# Redesigning a minibinder against an InsH transposase domain

The binder covered a largely helical surface of the target, a transposase InsH N-terminal domain-containing protein. Nonpolar side chains made up much of this surface, with acidic residues along one edge. The 88-residue minibinder lay against it with its first two helices and an N-terminal loop.

Target sequence: MIIPPISLIMVFIKPKNQVWTLPPDIRDLIPSDHICYLVDSFVDEMDFSEFETRYDGSGHPAYHPCIMCKILIQSMLDRVRSSRAIARNVRENIVYMYLAENLQPDFRTISDFRKENEKLITVLS

Starting binder sequence: QISFGGLSSEEARKALRFYYILLVFMLLSAVSKLSKYDIKEAKRLIREFISEVDKAFAEYDEDDSAEEFVEKLTKLGKEYREKILAQA

This is the structural model for those sequences.
């Protein structure tokens, strides 16, 4: 009887060789105790109606002010400071994709929103 | 002190809404500093804070002092931050 060498028994985790599929709910990919769920919930409870009346003359998307605020709050919690890094997270980080509802503001949009915040932060400090 | 001199009523309200966002961030930052934490009470406190601020905004009009309103919001924010940190 020949005993195979231990190196032949199992060395590697097998590749799955499957089409990669996402779960029906993106939240299945995010730990249930993640702070982003609090960001999402509480920003949704805030009243943004006055932001909406300023943006354009034809109306407004219901989610855009809320989405920018969620992304910004999450970025401050994560200490992500540059608009380019935030824009990258919105495209590549499942947490930011969840908060942005898969909308992808570009870095110029994020930068413009932050310029207003930057002026106010200076006043507060 | 925060100064709103030189701002229109619309600009002042926009600045106040942004300050509100910063206060919500401050409370969430306090929650994130707790190690293993039952977030149920922290959630209740933040919801209560949001309810109080939304009520205050509903009563705020163009004749009110933006500076006094900021002081009111700051006091509320500090009070709720202390309540959240006391959960530790």
């Amino acid at each position: 009887m020949i005993i195979p060498p231990i190196s032949l028994i199992m060395v590697f985790i097998k590749p799955k060789n499957q089409v990669w599929t996402l779960p029906p709910d993106i939240r299945d990919l995010i730990p249930s105790d993640h702070i982003c769920y609090l960001v999402d919930s509480f920003v949704d409870e805030m009243d943004f109606s006055e932001f909406e009346t300023r943006y354009d003359g034809s109306g407004h998307p219901a989610y855009h002010p809320c989405i920018m605020c969620k992304i910004l709050i999450q970025s401050m919690l994560d200490r992500v400071r540059s608009s380019r890094a935030i824009a990258r997270n919105v495209r590549e980080n499942i947490v930011y994709m969840y908060l942005a509802e898969n909308l992808q503001p570009d870095f110029r949009t994020i930068s413009d929103f932050r310029k207003e915040n930057e002026k106010l932060i200076t006043v507060l400090s | 002190q925060i100064s709103f001199g030189g701002l229109s009523s619309e600009e002042a309200r926009k600045a106040l809404r942004f300050y509100y966002i910063l206060l919500v961030f401050m409370l969430l930052s306090a929650v994130s500093k707790l190690s293993k934490y039952d977030i149920k009470e922290a959630k209740r406190l933040i919801r209560e804070f949001i309810s109080e601020v939304d009520k205050a905004f509903a009563e705020y009009d163009e004749d009110d002092s933006a500076e006094e309103f900021v002081e009111k919001l700051t006091k509320l924010g500090k009070e709720y931050r202390e309540k959240i940190l006391a959960q530790a």

All structures and binding outcomes described here were computed, not measured in a laboratory. Each variant carried substitutions in the binder and was compared with the parent, the best design up to that point.

## 1. Val31Lys and Ile46Phe

Val31, in helix 1, grazed target Ile35 and Leu38, while Ile46, in helix 2, rested on target Phe42. Predicted binding with both substitutions worsened sharply. No reliable pose emerged; either the added charge or the added bulk may have disrupted this nonpolar patch.

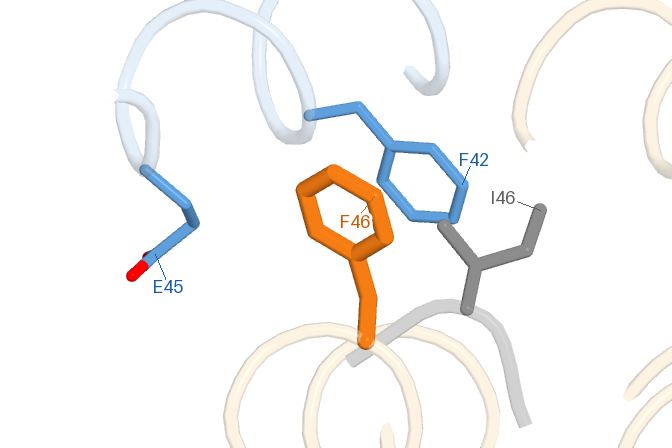
Ile46Phe near target Phe42 and Glu45, with the old side chain gray, the new one orange and target residues blue. Throughout, dashed lines are the polar contacts of just the one model drawn; the text goes by what most predictions agree on, which may be fewer bonds.

## 2. Arg17Ala

Arg17, in helix 1, lay against target Asp47 and Phe51. Benchmarked against the parent, the alanine variant ranked lower for predicted binding. Alanine kept only Phe51, and was probably too short to cover this site.

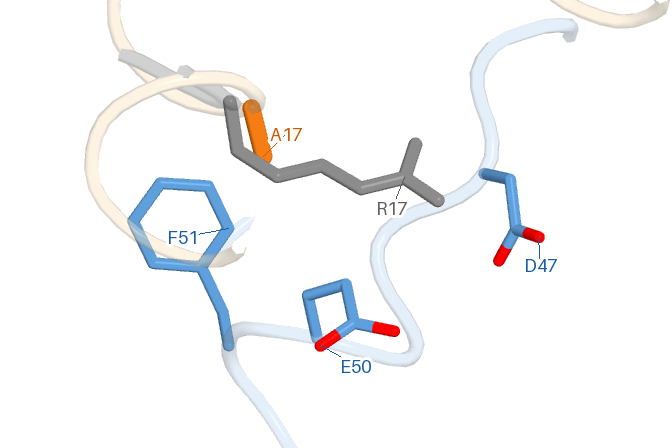
Arg17Ala with target Asp47, Glu50 and Phe51.

## 3. Arg17Phe

The same arginine, touching target Asp47 and Phe51, was replaced by phenylalanine. The variant was predicted to associate more readily and became the parent. The ring met target Met46, Phe48 and Phe51, suggesting that it buried nonpolar surface that arginine had left uncovered.

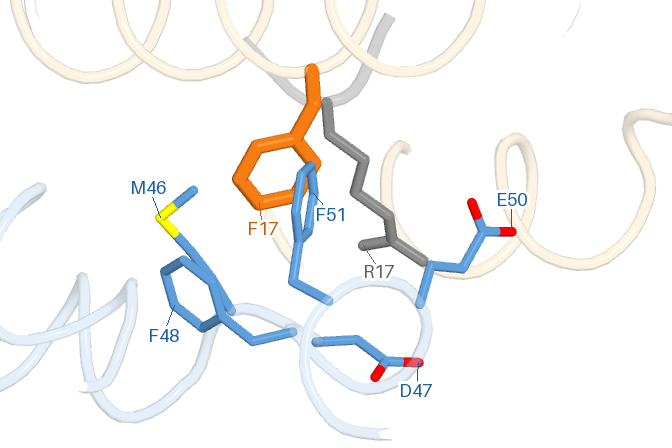
Arg17Phe with target Met46, Asp47, Phe48, Glu50 and Phe51.

## 4. Phe18Asn

Phe18, in helix 1, contacted target Phe113, Glu116, Asn117 and Leu120. The prediction for asparagine was essentially no change. Only the Asn117 contact survived, although a new one between binder Phe4 and target Leu124 may have compensated.

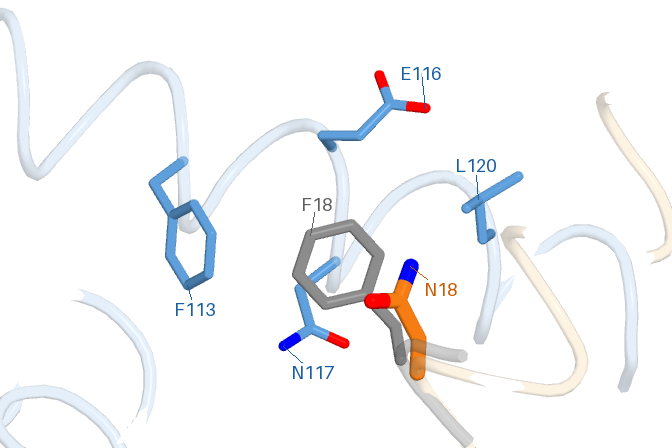
Phe18Asn with target Phe113, Glu116, Asn117 and Leu120.

## 5. Tyr20Arg

Tyr20, in helix 1, leaned on target Met46. Arginine hurt modelled binding. It only brushed Met46 and Asp47, and binder Phe17 also lost Met46, so the tyrosine ring probably covered the methionine better than a flexible, charged chain could.

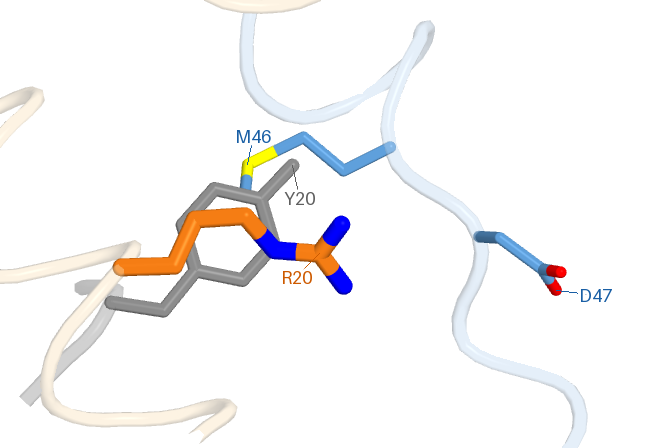
Tyr20Arg with target Met46 and Asp47.

## 6. Phe25Ile

Phe25, in helix 1, sat against target Met76 and Leu77. With isoleucine, predicted binding deteriorated greatly. The new side chain touched Ile73 and Met76 but missed Leu77, suggesting that hydrophobicity alone could not replace the ring.

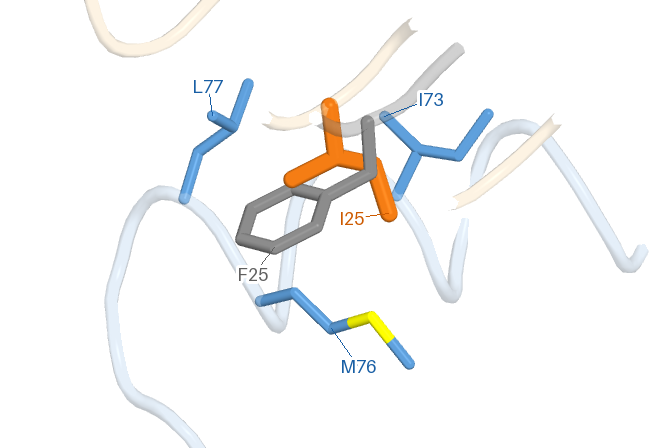
Phe25Ile with target Ile73, Met76 and Leu77.

## 7. Ile2Pro and Lys14Leu

Ile2, in the N-terminal loop, touched target Leu124, and Lys14, in helix 1, touched target Phe51 and Glu116. The variant ranked about level with the parent for predicted binding. Proline made no lasting contact, while leucine met target Phe51 and Arg54. Binder Phe4 and Leu7 reached target Leu124 and Val123, respectively, perhaps standing in for Ile2.

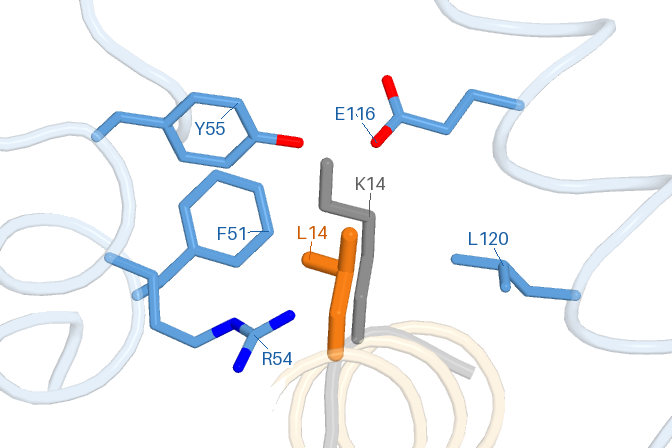
Lys14Leu with target Phe51, Arg54 and Glu116.

## 8. Phe25Leu

Leucine replaced the ring that lay on target Met76 and Leu77. The modelled variant associated far less readily. Leucine kept both partners, so these contacts do not explain the loss; the size or flat shape of an aromatic ring may have mattered.

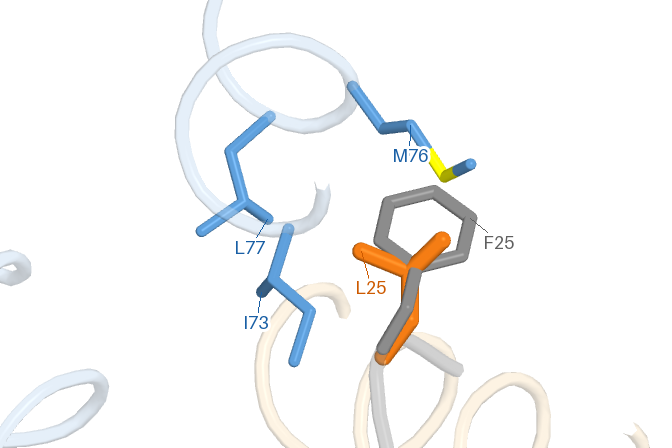
Phe25Leu with target Ile73, Met76 and Leu77.

## 9. Lys43Trp

Lys43, in helix 2, lay across target Leu38 and Phe42. Much weaker binding was predicted for tryptophan. It retained both and added target Ser41, but binder Phe17 lost target Met46 and binder Tyr19 lost target Leu120. The bulky indole may have shifted the binder.

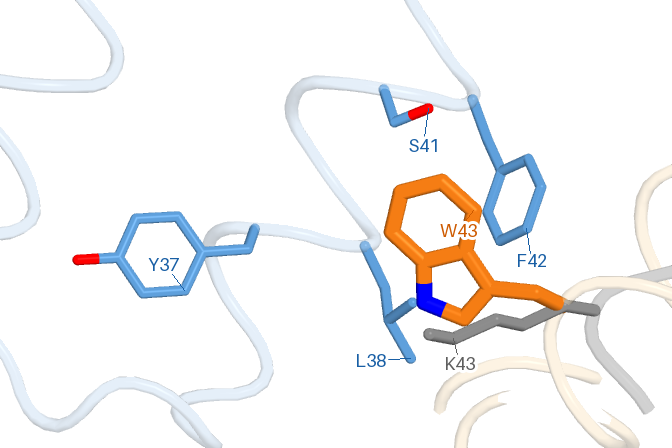
Lys43Trp with target Leu38, Ser41 and Phe42.

## 10. Lys14Glu and Arg47Val

Lys14 touched target Phe51 and Glu116, while Arg47, in helix 2, contacted target Phe42 and formed a salt bridge with target Glu45. Together the substitutions harmed predicted binding. Glutamate paired with target Arg54 but approached the like charge of Glu116, and valine kept only Phe42. Repulsion, the lost bridge or both could have been responsible.

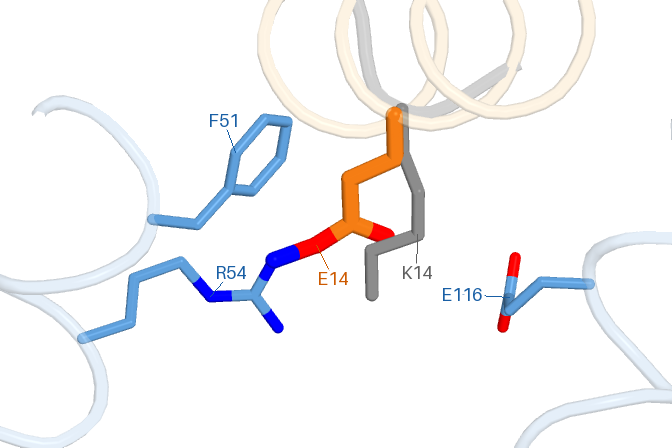
Lys14Glu with target Phe51, Arg54 and Glu116.

## 11. Arg13Leu

Arg13, in helix 1, formed a salt bridge with target Glu50. Predicted binding held with leucine. It settled against target Arg54 instead, suggesting that the bridge was replaceable.

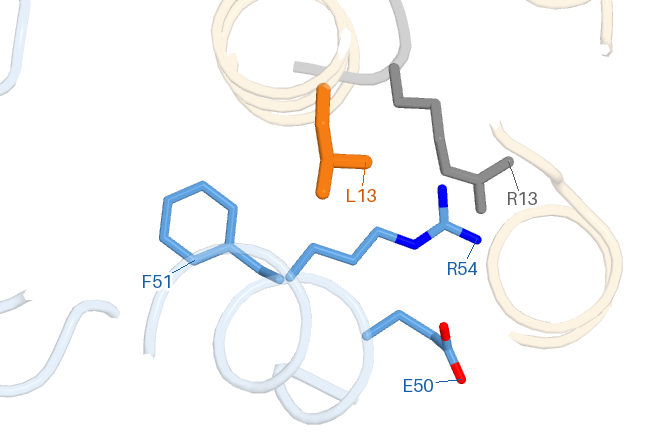
Arg13Leu with target Glu50, Phe51 and Arg54.

## 12. Arg13Tyr and Phe57His

Arg13 paired with target Glu50, which Phe57, in helix 2, only skimmed. Against the parent, this variant ranked lower for computed binding. Tyrosine contacted target Glu50, Phe51 and Arg54, and histidine remained marginal. Binder Leu22 lost target Met76 amid other rearrangements, leaving the cause unclear.

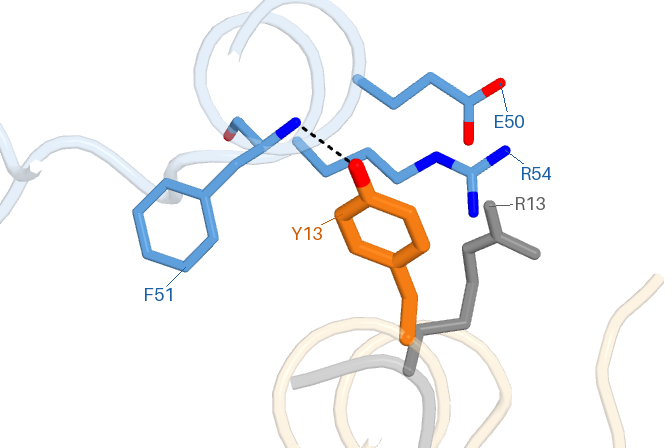
Arg13Tyr with target Glu50, Phe51 and Arg54.

## 13. Phe17His and Phe25Tyr

Phe17 covered target Met46, Phe48 and Phe51, and Phe25 covered target Met76 and Leu77. The variant was expected to associate less readily. Tyrosine kept its position's partners and added target Ile73, whereas histidine traded Met46 and Phe48 for target Glu50. That lost nonpolar packing was a plausible cause, though not isolated here.

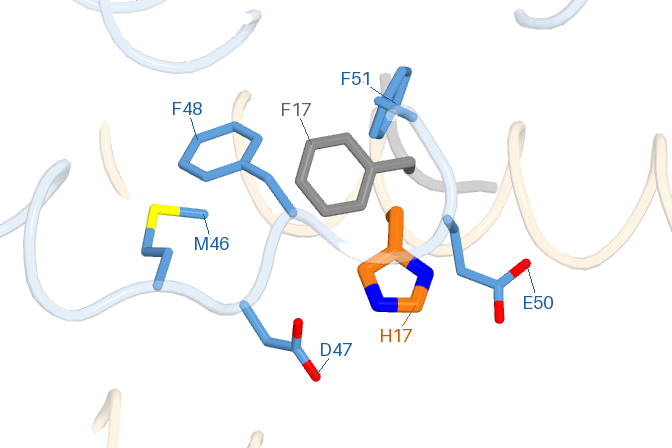
Phe17His with target Met46, Phe48, Glu50 and Phe51.

## 14. Arg13Gln and Ala15Ser

Arg13 bridged to target Glu50, and Ala15, also in helix 1, lightly touched target Leu120. The forecast was poorer binding. Glutamine moved to target Arg54, and serine pressed against Leu120. Since Arg13Leu had also lost the bridge, the added polar groups may have been the greater cost.

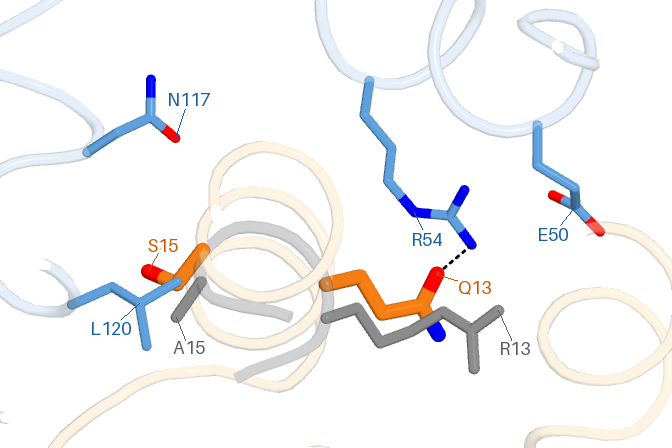
Arg13Gln and Ala15Ser with target Glu50, Arg54, Asn117 and Leu120.

## 15. Glu11Gln and Ile21Asp

In helix 1, Glu11 formed a salt bridge with target Lys119, and Ile21 nestled against target Cys69 and Ile73. The pair severely damaged predicted binding. The model found no dependable pose. Burying a carboxylate among nonpolar residues is costly, making aspartate the likelier cause, although the lost bridge may have contributed.

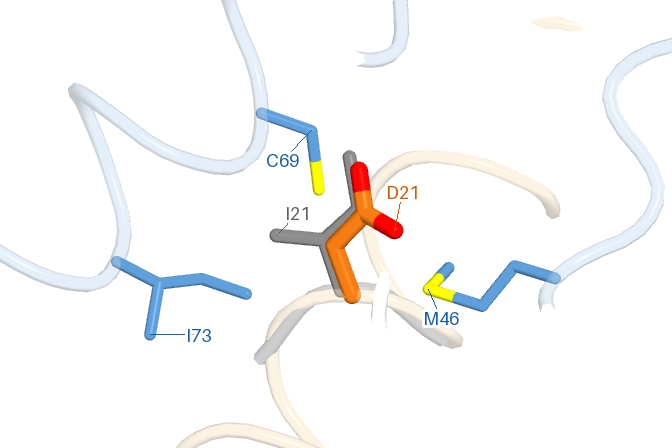
Ile21Asp, laid onto the parent's pose, with target Met46, Cys69 and Ile73.

## 16. Phe17Lys and Phe18Trp

Phe17 contacted target Met46, Phe48 and Phe51, while Phe18 contacted target Phe113, Glu116, Asn117 and Leu120. Computed binding stayed about the same. Lysine kept Phe51, formed a salt bridge with target Glu50 and hydrogen-bonded to the backbone of target Asp47. Tryptophan reached target Cys69, Phe113, Asn117 and Ile121. These gains may have offset the lost packing.

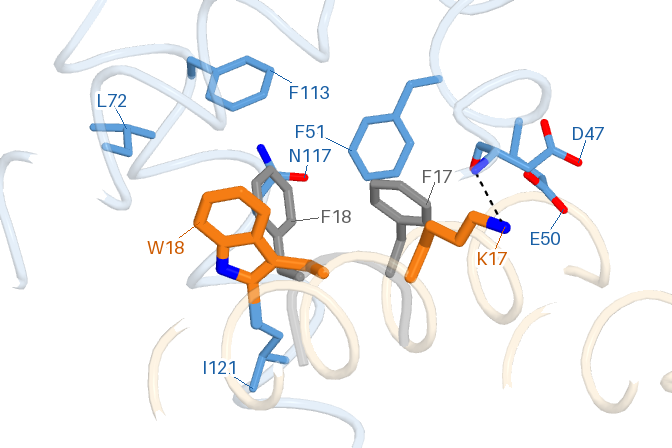
Phe17Lys and Phe18Trp with target Asp47, Glu50, Phe51, Phe113, Asn117 and Ile121.

## 17. Ile21Met and Val31Ile

Ile21 rested on target Cys69 and Ile73, and Val31 scarcely reached target Leu38. The variant ranked higher for predicted binding and became the parent. Methionine kept both partners, and isoleucine now packed against Leu38. Longer nonpolar side chains probably fitted more closely, but their contributions could not be separated.

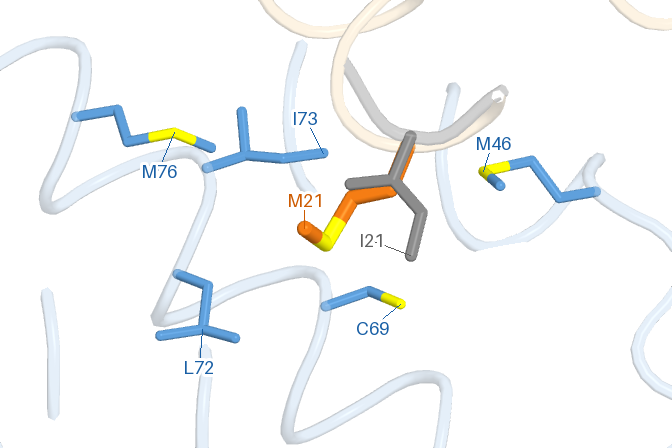
Ile21Met with target Cys69, Ile73 and Met76.

## 18. Phe25Tyr

In this parent, Phe25 touched target Ile73, Met76 and Leu77. The tyrosine variant was predicted to associate about as readily. It kept the same partners, consistent with a site that favored an aromatic ring and could accommodate a hydroxyl.

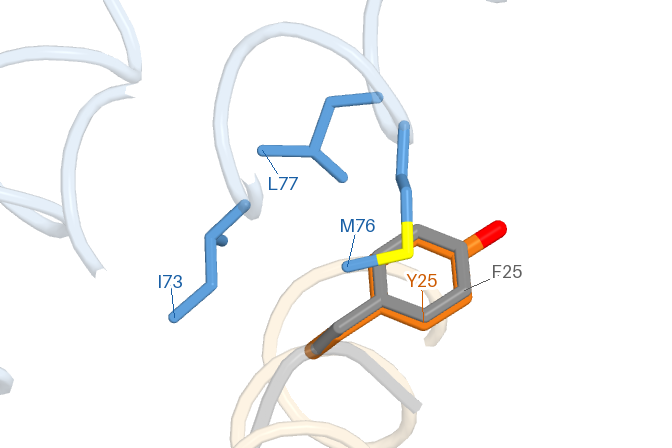
Phe25Tyr with target Ile73, Met76 and Leu77.

## 19. Phe18Asn and Phe25Tyr

Phe18 now lay on target Phe113, and Phe25 on target Ile73, Met76 and Leu77. The combination was predicted to bind far worse. Asparagine hydrogen-bonded to target Asn117 and touched target Ile121 but left Phe113; tyrosine lost Ile73, and binder Leu22 lost Met76. Each substitution had been tolerated alone, although Phe18Asn was tested in an earlier parent. Either their effects compounded or this parent depended more on Phe18.

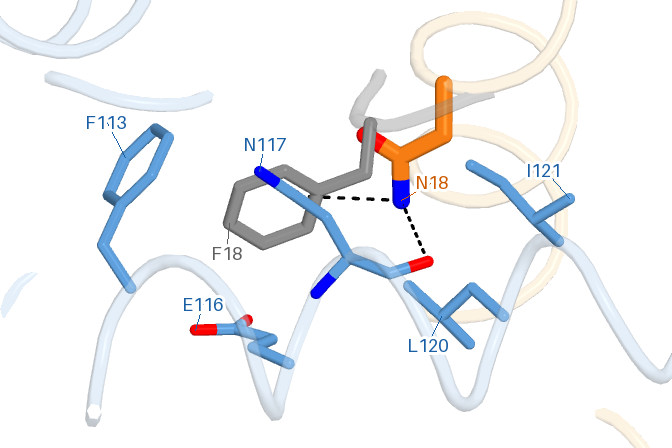
Phe18Asn with target Phe113, Asn117 and Ile121.

## The final design

The best design was variant 17, carrying Arg17Phe, Ile21Met and Val31Ile. Its predicted binding was far better than that of the starting design, and its interface was modelled with confidence.

Final binder sequence: QISFGGLSSEEARKALFFYYMLLVFMLLSAISKLSKYDIKEAKRLIREFISEVDKAFAEYDEDDSAEEFVEKLTKLGKEYREKILAQA

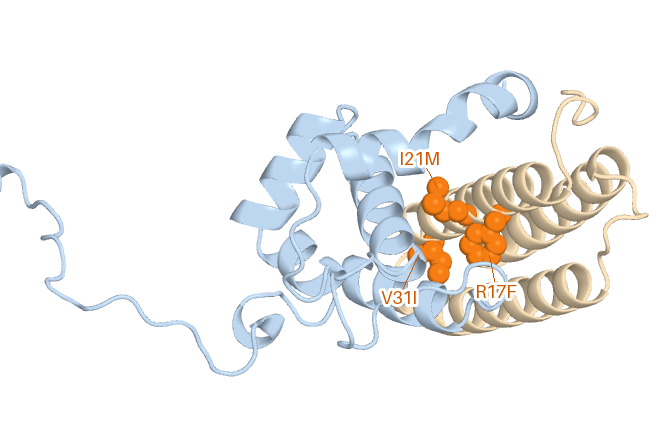
The final complex, with the target pale blue, the binder pale orange and side chains that differ from the start as orange spheres.

## What the target favored

The predictions favored a nonpolar face on binder helix 1. Phenylalanine at position 17 covered target Met46, Phe48 and Phe51, and tyrosine at 20 helped cover Met46. Position 25 called for phenylalanine or tyrosine against target Ile73, Met76 and Leu77. Methionine at 21, facing target Cys69 and Ile73, and isoleucine at 31, facing target Leu38, were favored as a pair. An aromatic residue at 18 was the safer choice.

Binder Leu28 and the helix 2 residues Lys43, Ile46, Arg47 and Ile50 surrounded target Phe42, with Arg47 also pairing with target Glu45. Binder positions 2, 13 and 14 accepted some changes.

The predictions argued against aliphatic replacements at 25, alanine at 17, arginine at 20 and tryptophan at 43. Charge at 21 or 31 and extra bulk at 46 were also suspect, though tested only in pairs. Substitutions tolerated separately could not be assumed safe together.